Researcher: The target is an ACT domain protein from Blastomonas: MSCENWRFEVEAMIDPQSLLRVLGYFAQRSVVPDALQMRVGDDKMTISLTVSDLARAHALIVAAKLEQIVLVQSVRLDELEQTERERAAA

The starting minibinder is: SKEALVRAFSEFRFAFSEDLYVLFAASADGRAYLGLYDPREDRFVAVYVQTRSSGDEFSFVRISDREELERALRVLGEFRREVVRLQ

The predicted pose of the binder on its target:
Amino acid sequence: MSCENWRFEVEAMIDPQSLLRVLGYFAQRSVVPDALQMRVGDDKMTISLTVSDLARAHALIVAAKLEQIVLVQSVRLDELEQTERERAAA
Amino acid sequence: SKEALVRAFSEFRFAFSEDLYVLFAASADGRAYLGLYDPREDRFVAVYVQTRSSGDEFSFVRISDREELERALRVLGEFRREVVRLQ
Repeated sequence: MSCENWRFEVEAMIDPQSLLRVLGYFAQRSVVPDALQMRVGDDKMTISLTVSDLARAHALIVAAKLEQIVLVQSVRLDELEQTERERAAA
Repeated sequence: SKEALVRAFSEFRFAFSEDLYVLFAASADGRAYLGLYDPREDRFVAVYVQTRSSGDEFSFVRISDREELERALRVLGEFRREVVRLQ
């Protein structure tokens, strides 16, 4: 099963617990983001997380769990480009 | 609100649950670090350095460089002791 790099885009209520709940679900799945960015808008906050080397099936499970968090309004999962060389070397 | 969220980051004490803590600390030279700390195992699951901060935006990248990780852990270690004591 191949592994890809992902970006999770989470829109959540402006609440101190939003980031903590999101990170908790990643930790529960033994997934550690490579990077995270948080931006606080007028009505909601956006949490962007980058994860490398994760199978599509696992990424979909994480996205589904994130959508179940009460403070989370939406989740978008985008696959990031991965070089052919890295895949061939596996 | 925005102010409450920014204040929470500035206070360096976040707790997700009894199983995982989010710690934020700054060194004297202005570098800020975020650590995901497991109090039961007494270890950091991951450590990040802050790469950007403006009023409404915060960015962190996971540290993989050994020397930077050691610096971050020294800074976060002092704060970690305080978090454990407060339980």

Modeller: All structures and outcomes here come from computational prediction, with nothing measured in an assay.

Researcher: In which direction do S1A and K2L together push predicted binding?

Modeller: Downward, so the starting design remains the reference. Binder position 1 makes no lasting contact either way. K2, in the binder's first helix, lies against target V40 and G41 and forms a salt bridge with D42. Leucine keeps only the V40 contact. The lost contacts may matter, but this pair doesn't separate the two replacements.

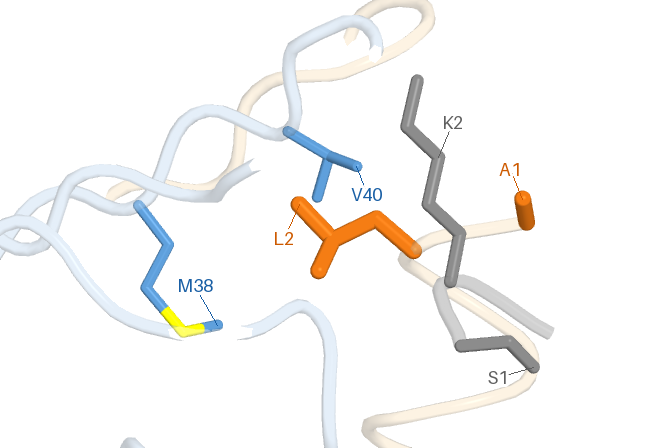
K2L and S1A near target M38 and V40, with the old binder laid onto the new pose, old side chains in gray, new ones in orange and target residues in blue. In every panel, a dashed line is a polar contact in that particular model; the text goes by what most predictions agree on, which may be fewer bonds.

Researcher: Evaluate F16G with V61H: better binder, worse binder, or equivalent?

Modeller: Equivalent in the prediction, so neither is kept. Binder position 16, in strand 1, only grazes target L20 as either residue. In strand 5, V61 skims target D34 and A35, whereas histidine touches A89 near the target's C-terminus and hydrogen bonds to its backbone. Binder F12 also reaches target L20, but these additions bring no net gain.

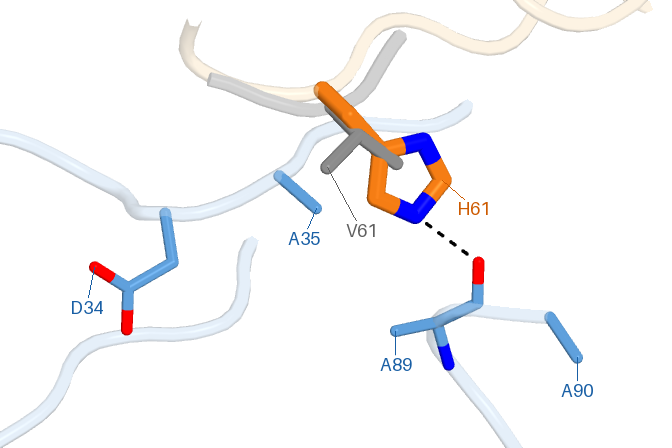
V61H with target D34, A35, A89 and A90.

Researcher: Is the A46M and E57F mutant an improvement or a regression?

Modeller: A large predicted improvement, and it becomes the reference. In binder strand 4, A46 hardly reaches target V32, while methionine nestles against L23, F26, A27, V32 and P33. A long, flexible, nonpolar side chain plausibly fills space that alanine leaves empty. In strand 5, F57 trades glutamate's hydrogen bond to target Q37 for packing against Q37 and R39. Binder L34 also gains contact with target L36, and binder R62 a salt bridge to target D34. Either replacement could be driving the gain.

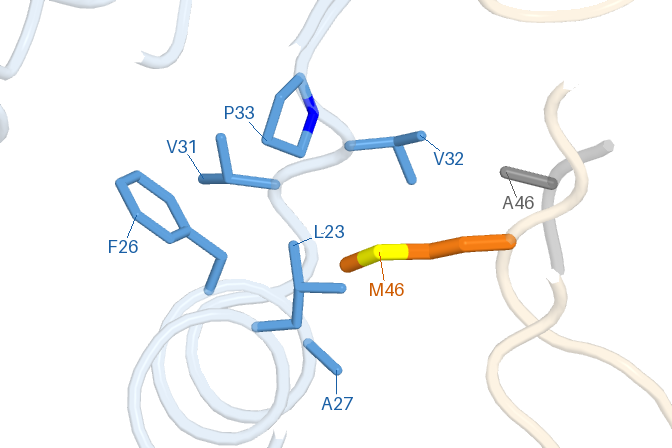
A46M with target L23, F26, A27, V31, V32 and P33.

Researcher: Would L34E with D56E make the binder better?

Modeller: Probably not; it looks far worse, and the complex can't be placed reliably. In the reference, binder L34 in strand 3 meets target L19 and L36, a greasy setting where a carboxylate would be costly to bury. Binder D56, in a loop, rests against target V40 and shares a backbone hydrogen bond with it. Glutamate keeps the charge, but its extra length might disturb that loop.

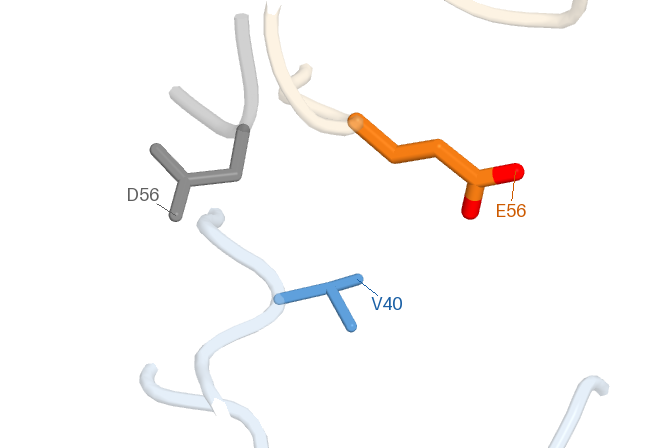
D56E with target V40.

Researcher: So if I introduce Y48Q and F58L, does predicted binding go down?

Modeller: Yes, it drops steeply, leaving no trustworthy pose. Binder Y48, in strand 4, hydrogen bonds to the backbone of target P33 and covers P33 and L36. Binder F58, in strand 5, pairs with the backbone of target M38 and leans on that residue. Both aromatic rings go at once, so lost packing is a reasonable guess.

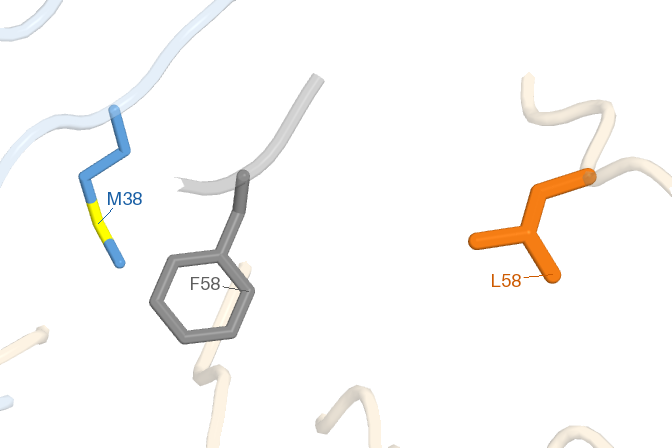
F58L with target M38, the mutant laid onto the earlier design's pose.

Researcher: Which way do the binder replacements L36A and F60V move the prediction?

Modeller: Sharply downward, with no dependable binding mode. Binder L36, in strand 3, normally touches target L23. Binder F60, in strand 5, lies against target L36 and hydrogen bonds to it backbone to backbone. Valine could keep that bond, but shrinking both side chains probably hollows out the hydrophobic contact.

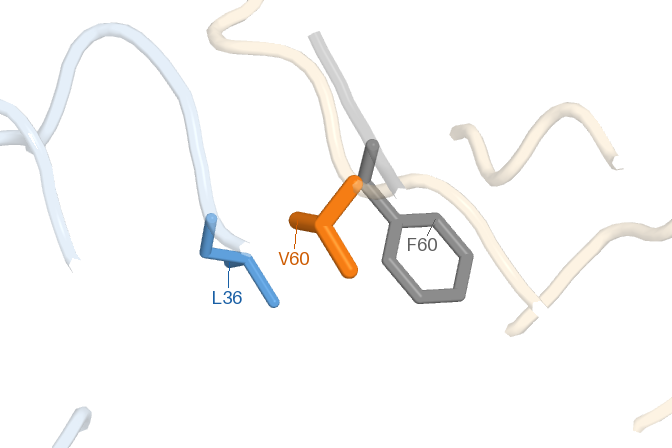
F60V with target L36, the mutant laid onto the earlier design's pose.

Researcher: How does F9Y with R62L rate: better, worse, or equivalent?

Modeller: Much worse in the model, and its placement is uncertain. Binder F9, in helix 1, sits against target L19 and M38, where tyrosine would add a hydroxyl. Binder R62, in strand 5, touches target V32 and holds D34 through packing, a backbone hydrogen bond and a salt bridge. Leucine cannot supply that charge, though this pair alone doesn't tell us which replacement hurts.

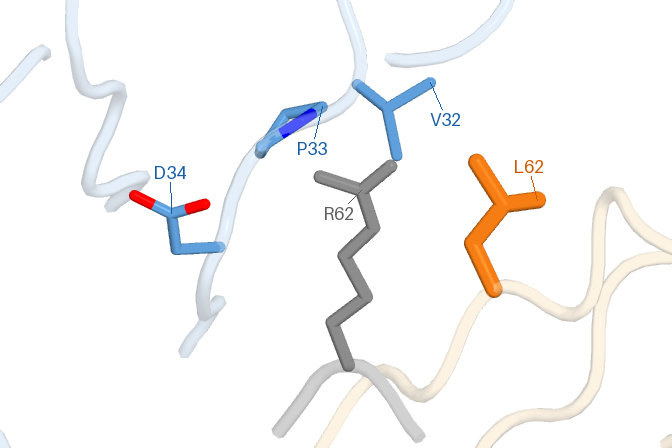
R62L with target V32, P33 and D34, the mutant laid onto the earlier design's pose.

Researcher: Is K2F with A15P an improvement or a regression against the reference?

Modeller: Neither; it is predicted to perform on par and isn't kept. Phenylalanine gives up K2's contacts with target V40, G41 and D42. Proline, in binder strand 1, loses alanine's faint touch on target P16 and Q17. Binder L5 and V6 also let go of target V40, and L5 of I14. So the K2 salt bridge looks dispensable here, and its loss is a doubtful explanation for the K2L mutant.

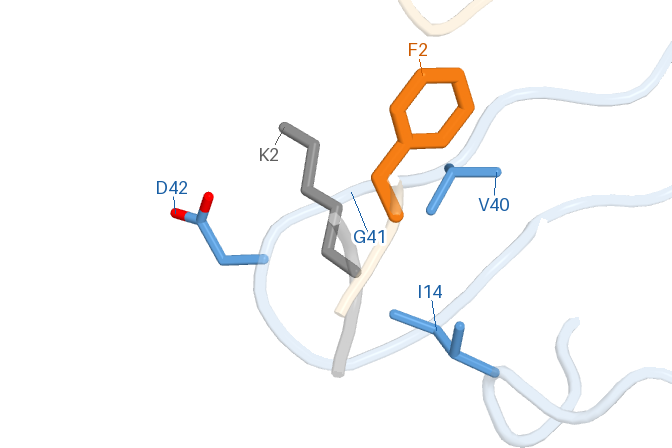
K2F with target I14, V40, G41 and D42.

Researcher: Would K2Q with R62I improve the binder?

Modeller: Probably not; it looks far worse, and the model can't settle on a pose. Glutamine removes the charge facing target D42, and isoleucine the charge facing target D34. Since the binder tolerates losing K2 in the previous mutant, I suspect R62 more.

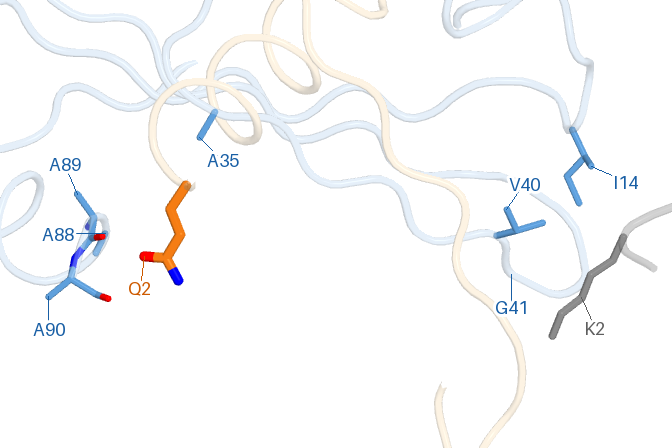
K2Q with target I14, V40 and G41 among the residues drawn, the mutant laid onto the earlier design's pose.

Researcher: If I introduce Y21V and R62L, is binding expected to go down?

Modeller: Yes, heavily, again without a reliable pose. Binder Y21, in a loop, only brushes target L20, so it has little direct contact to lose. All three mutants lacking R62 fare badly, which suggests its salt bridge to target D34 matters, although R62 is never replaced alone.

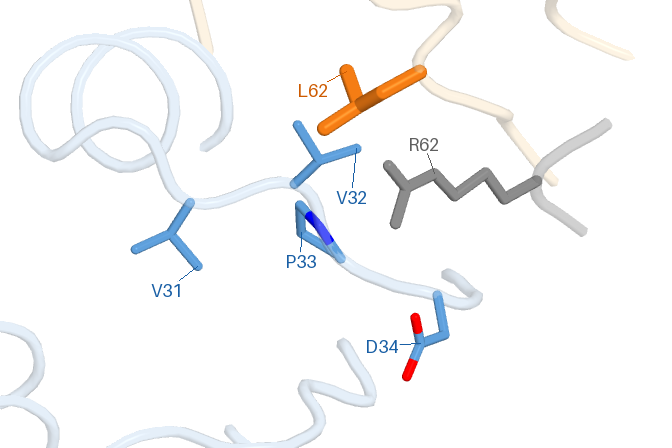
R62L with target V31, V32, P33 and D34, the mutant laid onto the earlier design's pose.

Researcher: In which direction do F14K and L34F push predicted binding?

Modeller: Far downward, and the docking becomes uncertain. Binder F14, in strand 1, makes only slight contact with target P16, and lysine puts a charge in place of its ring. At binder position 34, phenylalanine stays nonpolar but may be too bulky beside target L19 and L36. With L34E, that hints at a need for both leucine's size and its greasiness, though each comes with a second replacement.

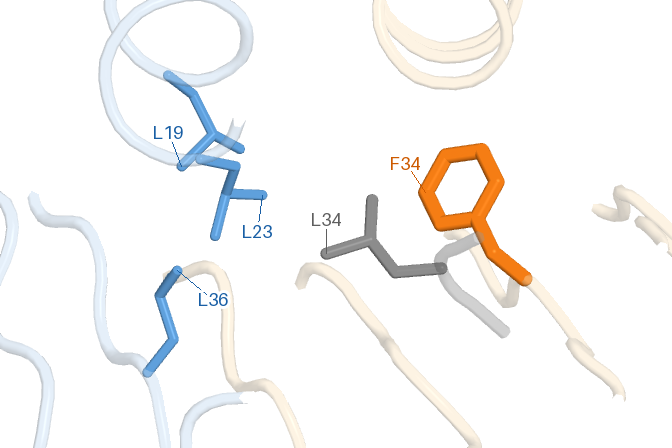
L34F with target L19, L23 and L36.

Researcher: Evaluate F14I with Y21R: better, worse, or equivalent?

Modeller: A far worse binder by prediction, with no credible pose. The old contacts don't explain it, since binder F14 and Y21 only skim target P16 and L20, respectively. One or both rings may support the binder's own shape.

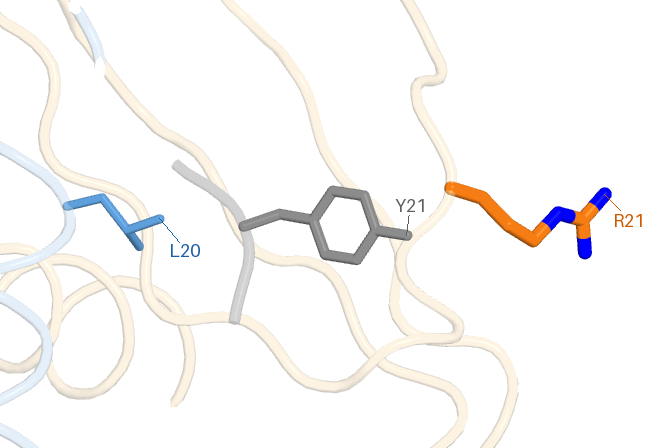
Y21R with target L20, the mutant laid onto the earlier design's pose.

Researcher: Is F9Y with F58M an improvement or a regression?

Modeller: Neither; predicted binding is about level, and the reference stays. Binder Y9 keeps target L19 but loses M38, while binder M58 preserves both the backbone bond and the packing with M38. Binder S59 picks up target Q37, and contacts from binder K2, V6 and L34 slip away. Tolerance of F9Y points further toward R62L as the trouble in their shared mutant. Position 58 also seems able to do without a ring.

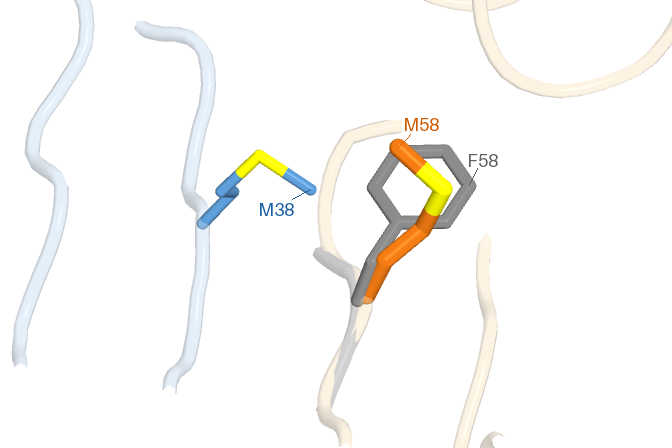
F58M with target M38.

Researcher: Would F16A with L20V make the binder better?

Modeller: Probably, yes; it looks far better and becomes the reference. The new side chains touch little: binder A16 grazes target P16 and L20, and binder V20, in a loop, grazes Q28 instead of L20, G24 and A27. The backbone hydrogen bond to target Q17 passes from binder position 16 to S17. Binder E18 now meets target L20 and binder Y21 meets G24, while binder L5 loses target P16 and binder V22 loses L20. Smaller residues may let this segment settle against the target helix, though the earlier F16G mutant shows no gain, so trimming position 16 may not be enough.

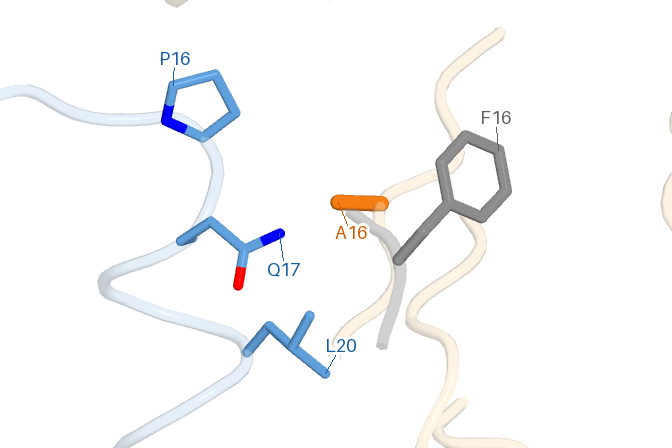
F16A with target P16, Q17 and L20.

Researcher: So if I introduce D56E and F60P, does the model have binding going down?

Modeller: Yes, by a lot. Binder D56 now has a salt bridge to target R39 as well as its hold on V40, and glutamate keeps neither. P60 loses the backbone bond and packing with target L36, and binder F57 loses Q37. Proline has no amide hydrogen and fits poorly in strands, so it could disrupt the pairing, but D56E also appears in an earlier poor mutant.

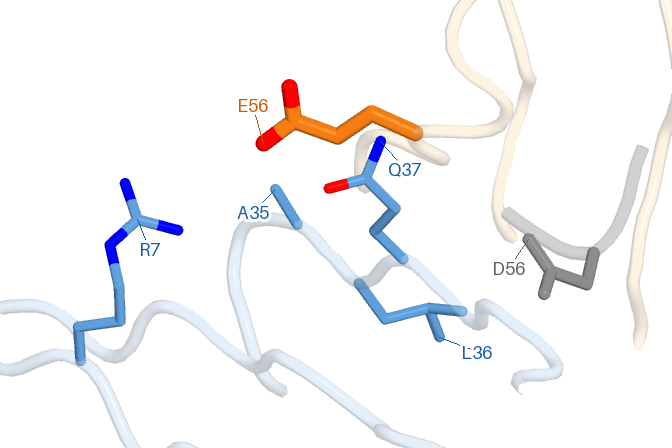
D56E with target R7, A35, L36 and Q37, the old binder laid onto the new pose.

Researcher: Where do F12G and E18N take predicted binding?

Modeller: Upward, and this mutant becomes the reference. Both replacements are in binder loops. Position 12 has no persistent target contact before or after, and N18 rests against target L20 as glutamate does. Elsewhere, binder K2 gains a hydrogen bond to the backbone of target V40, and binder A16 sits more firmly against target P16. The local contacts don't explain the gain, though glycine and asparagine both suit turns and might ease the loops.

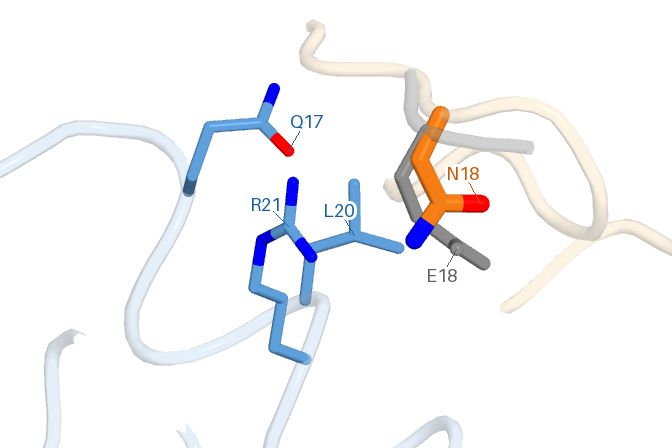
E18N with target Q17, L20 and R21.

Researcher: Evaluate the binder replacements L36F and D56L: better, worse, or equivalent?

Modeller: Far worse in the prediction, and the binder shifts position. F36 loses leucine's contact with target L23. L56 gives up target R39 and V40 and merely skims A27. Binder K2 and L5 lose their hold on V40 too. The ring may crowd the interface, or the loop may need its aspartate, and this pair can't distinguish them.

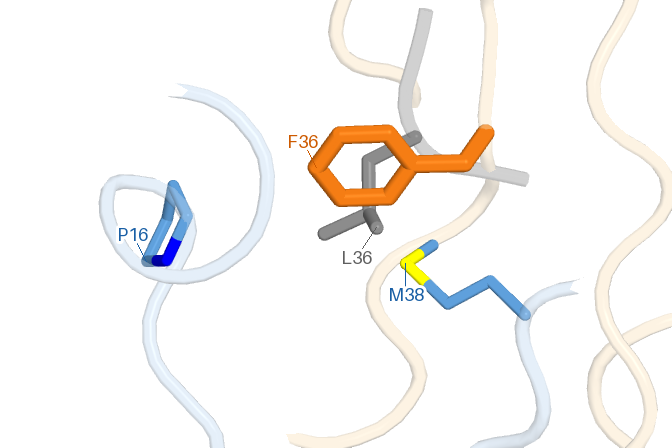
L36F with target P16 and M38, the old binder laid onto the new pose.

Researcher: Which design is best overall?

Modeller: The one carrying A46M, E57F, F16A, L20V, F12G and E18N. It is predicted to bind far better than the start, with a confidently modelled interface.

Its sequence is: SKEALVRAFSEGRFAASNDVYVLFAASADGRAYLGLYDPREDRFVMVYVQTRSSGDFFSFVRISDREELERALRVLGEFRREVVRLQ

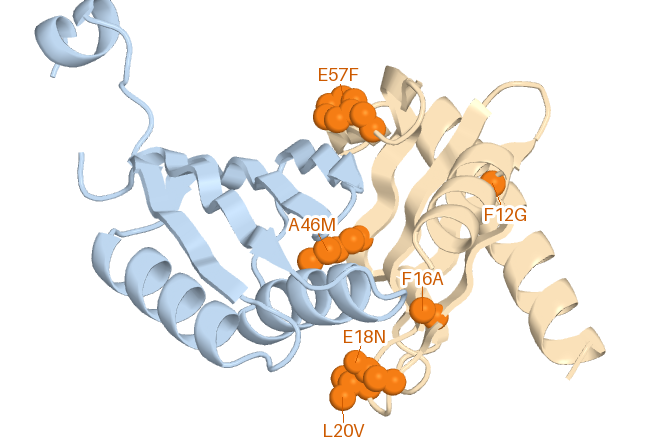
The whole final complex, with the target in pale blue, the binder in pale orange and side chains that differ from the start as orange spheres.

Researcher: What does this target want from a binder?

Modeller: The predictions favor a strand paired with the target's own, with binder positions 56, 58, 60 and 62 bonding to the backbones of target V40, M38, L36 and D34. At its ends they favor aspartate at 56, facing target R39, and arginine at 62, facing target D34. Between them sit F57, phenylalanine or methionine at 58, and F60.

Beside that strand, they favor nonpolar cover for target L19, L23, F26, P33 and L36, from binder L34, L36, M46, Y48 and an aromatic at 9. Near the target helix, the best design has small residues at binder positions 16 and 20, G12 and N18 in loops, and rings retained at 14 and 21.

They argue against hydrophobic replacements for binder R62, replacing D56, proline or valine at 60, and resizing or charging the leucines at 34 and 36. Because replacements always come in pairs, each single-position preference remains an inference.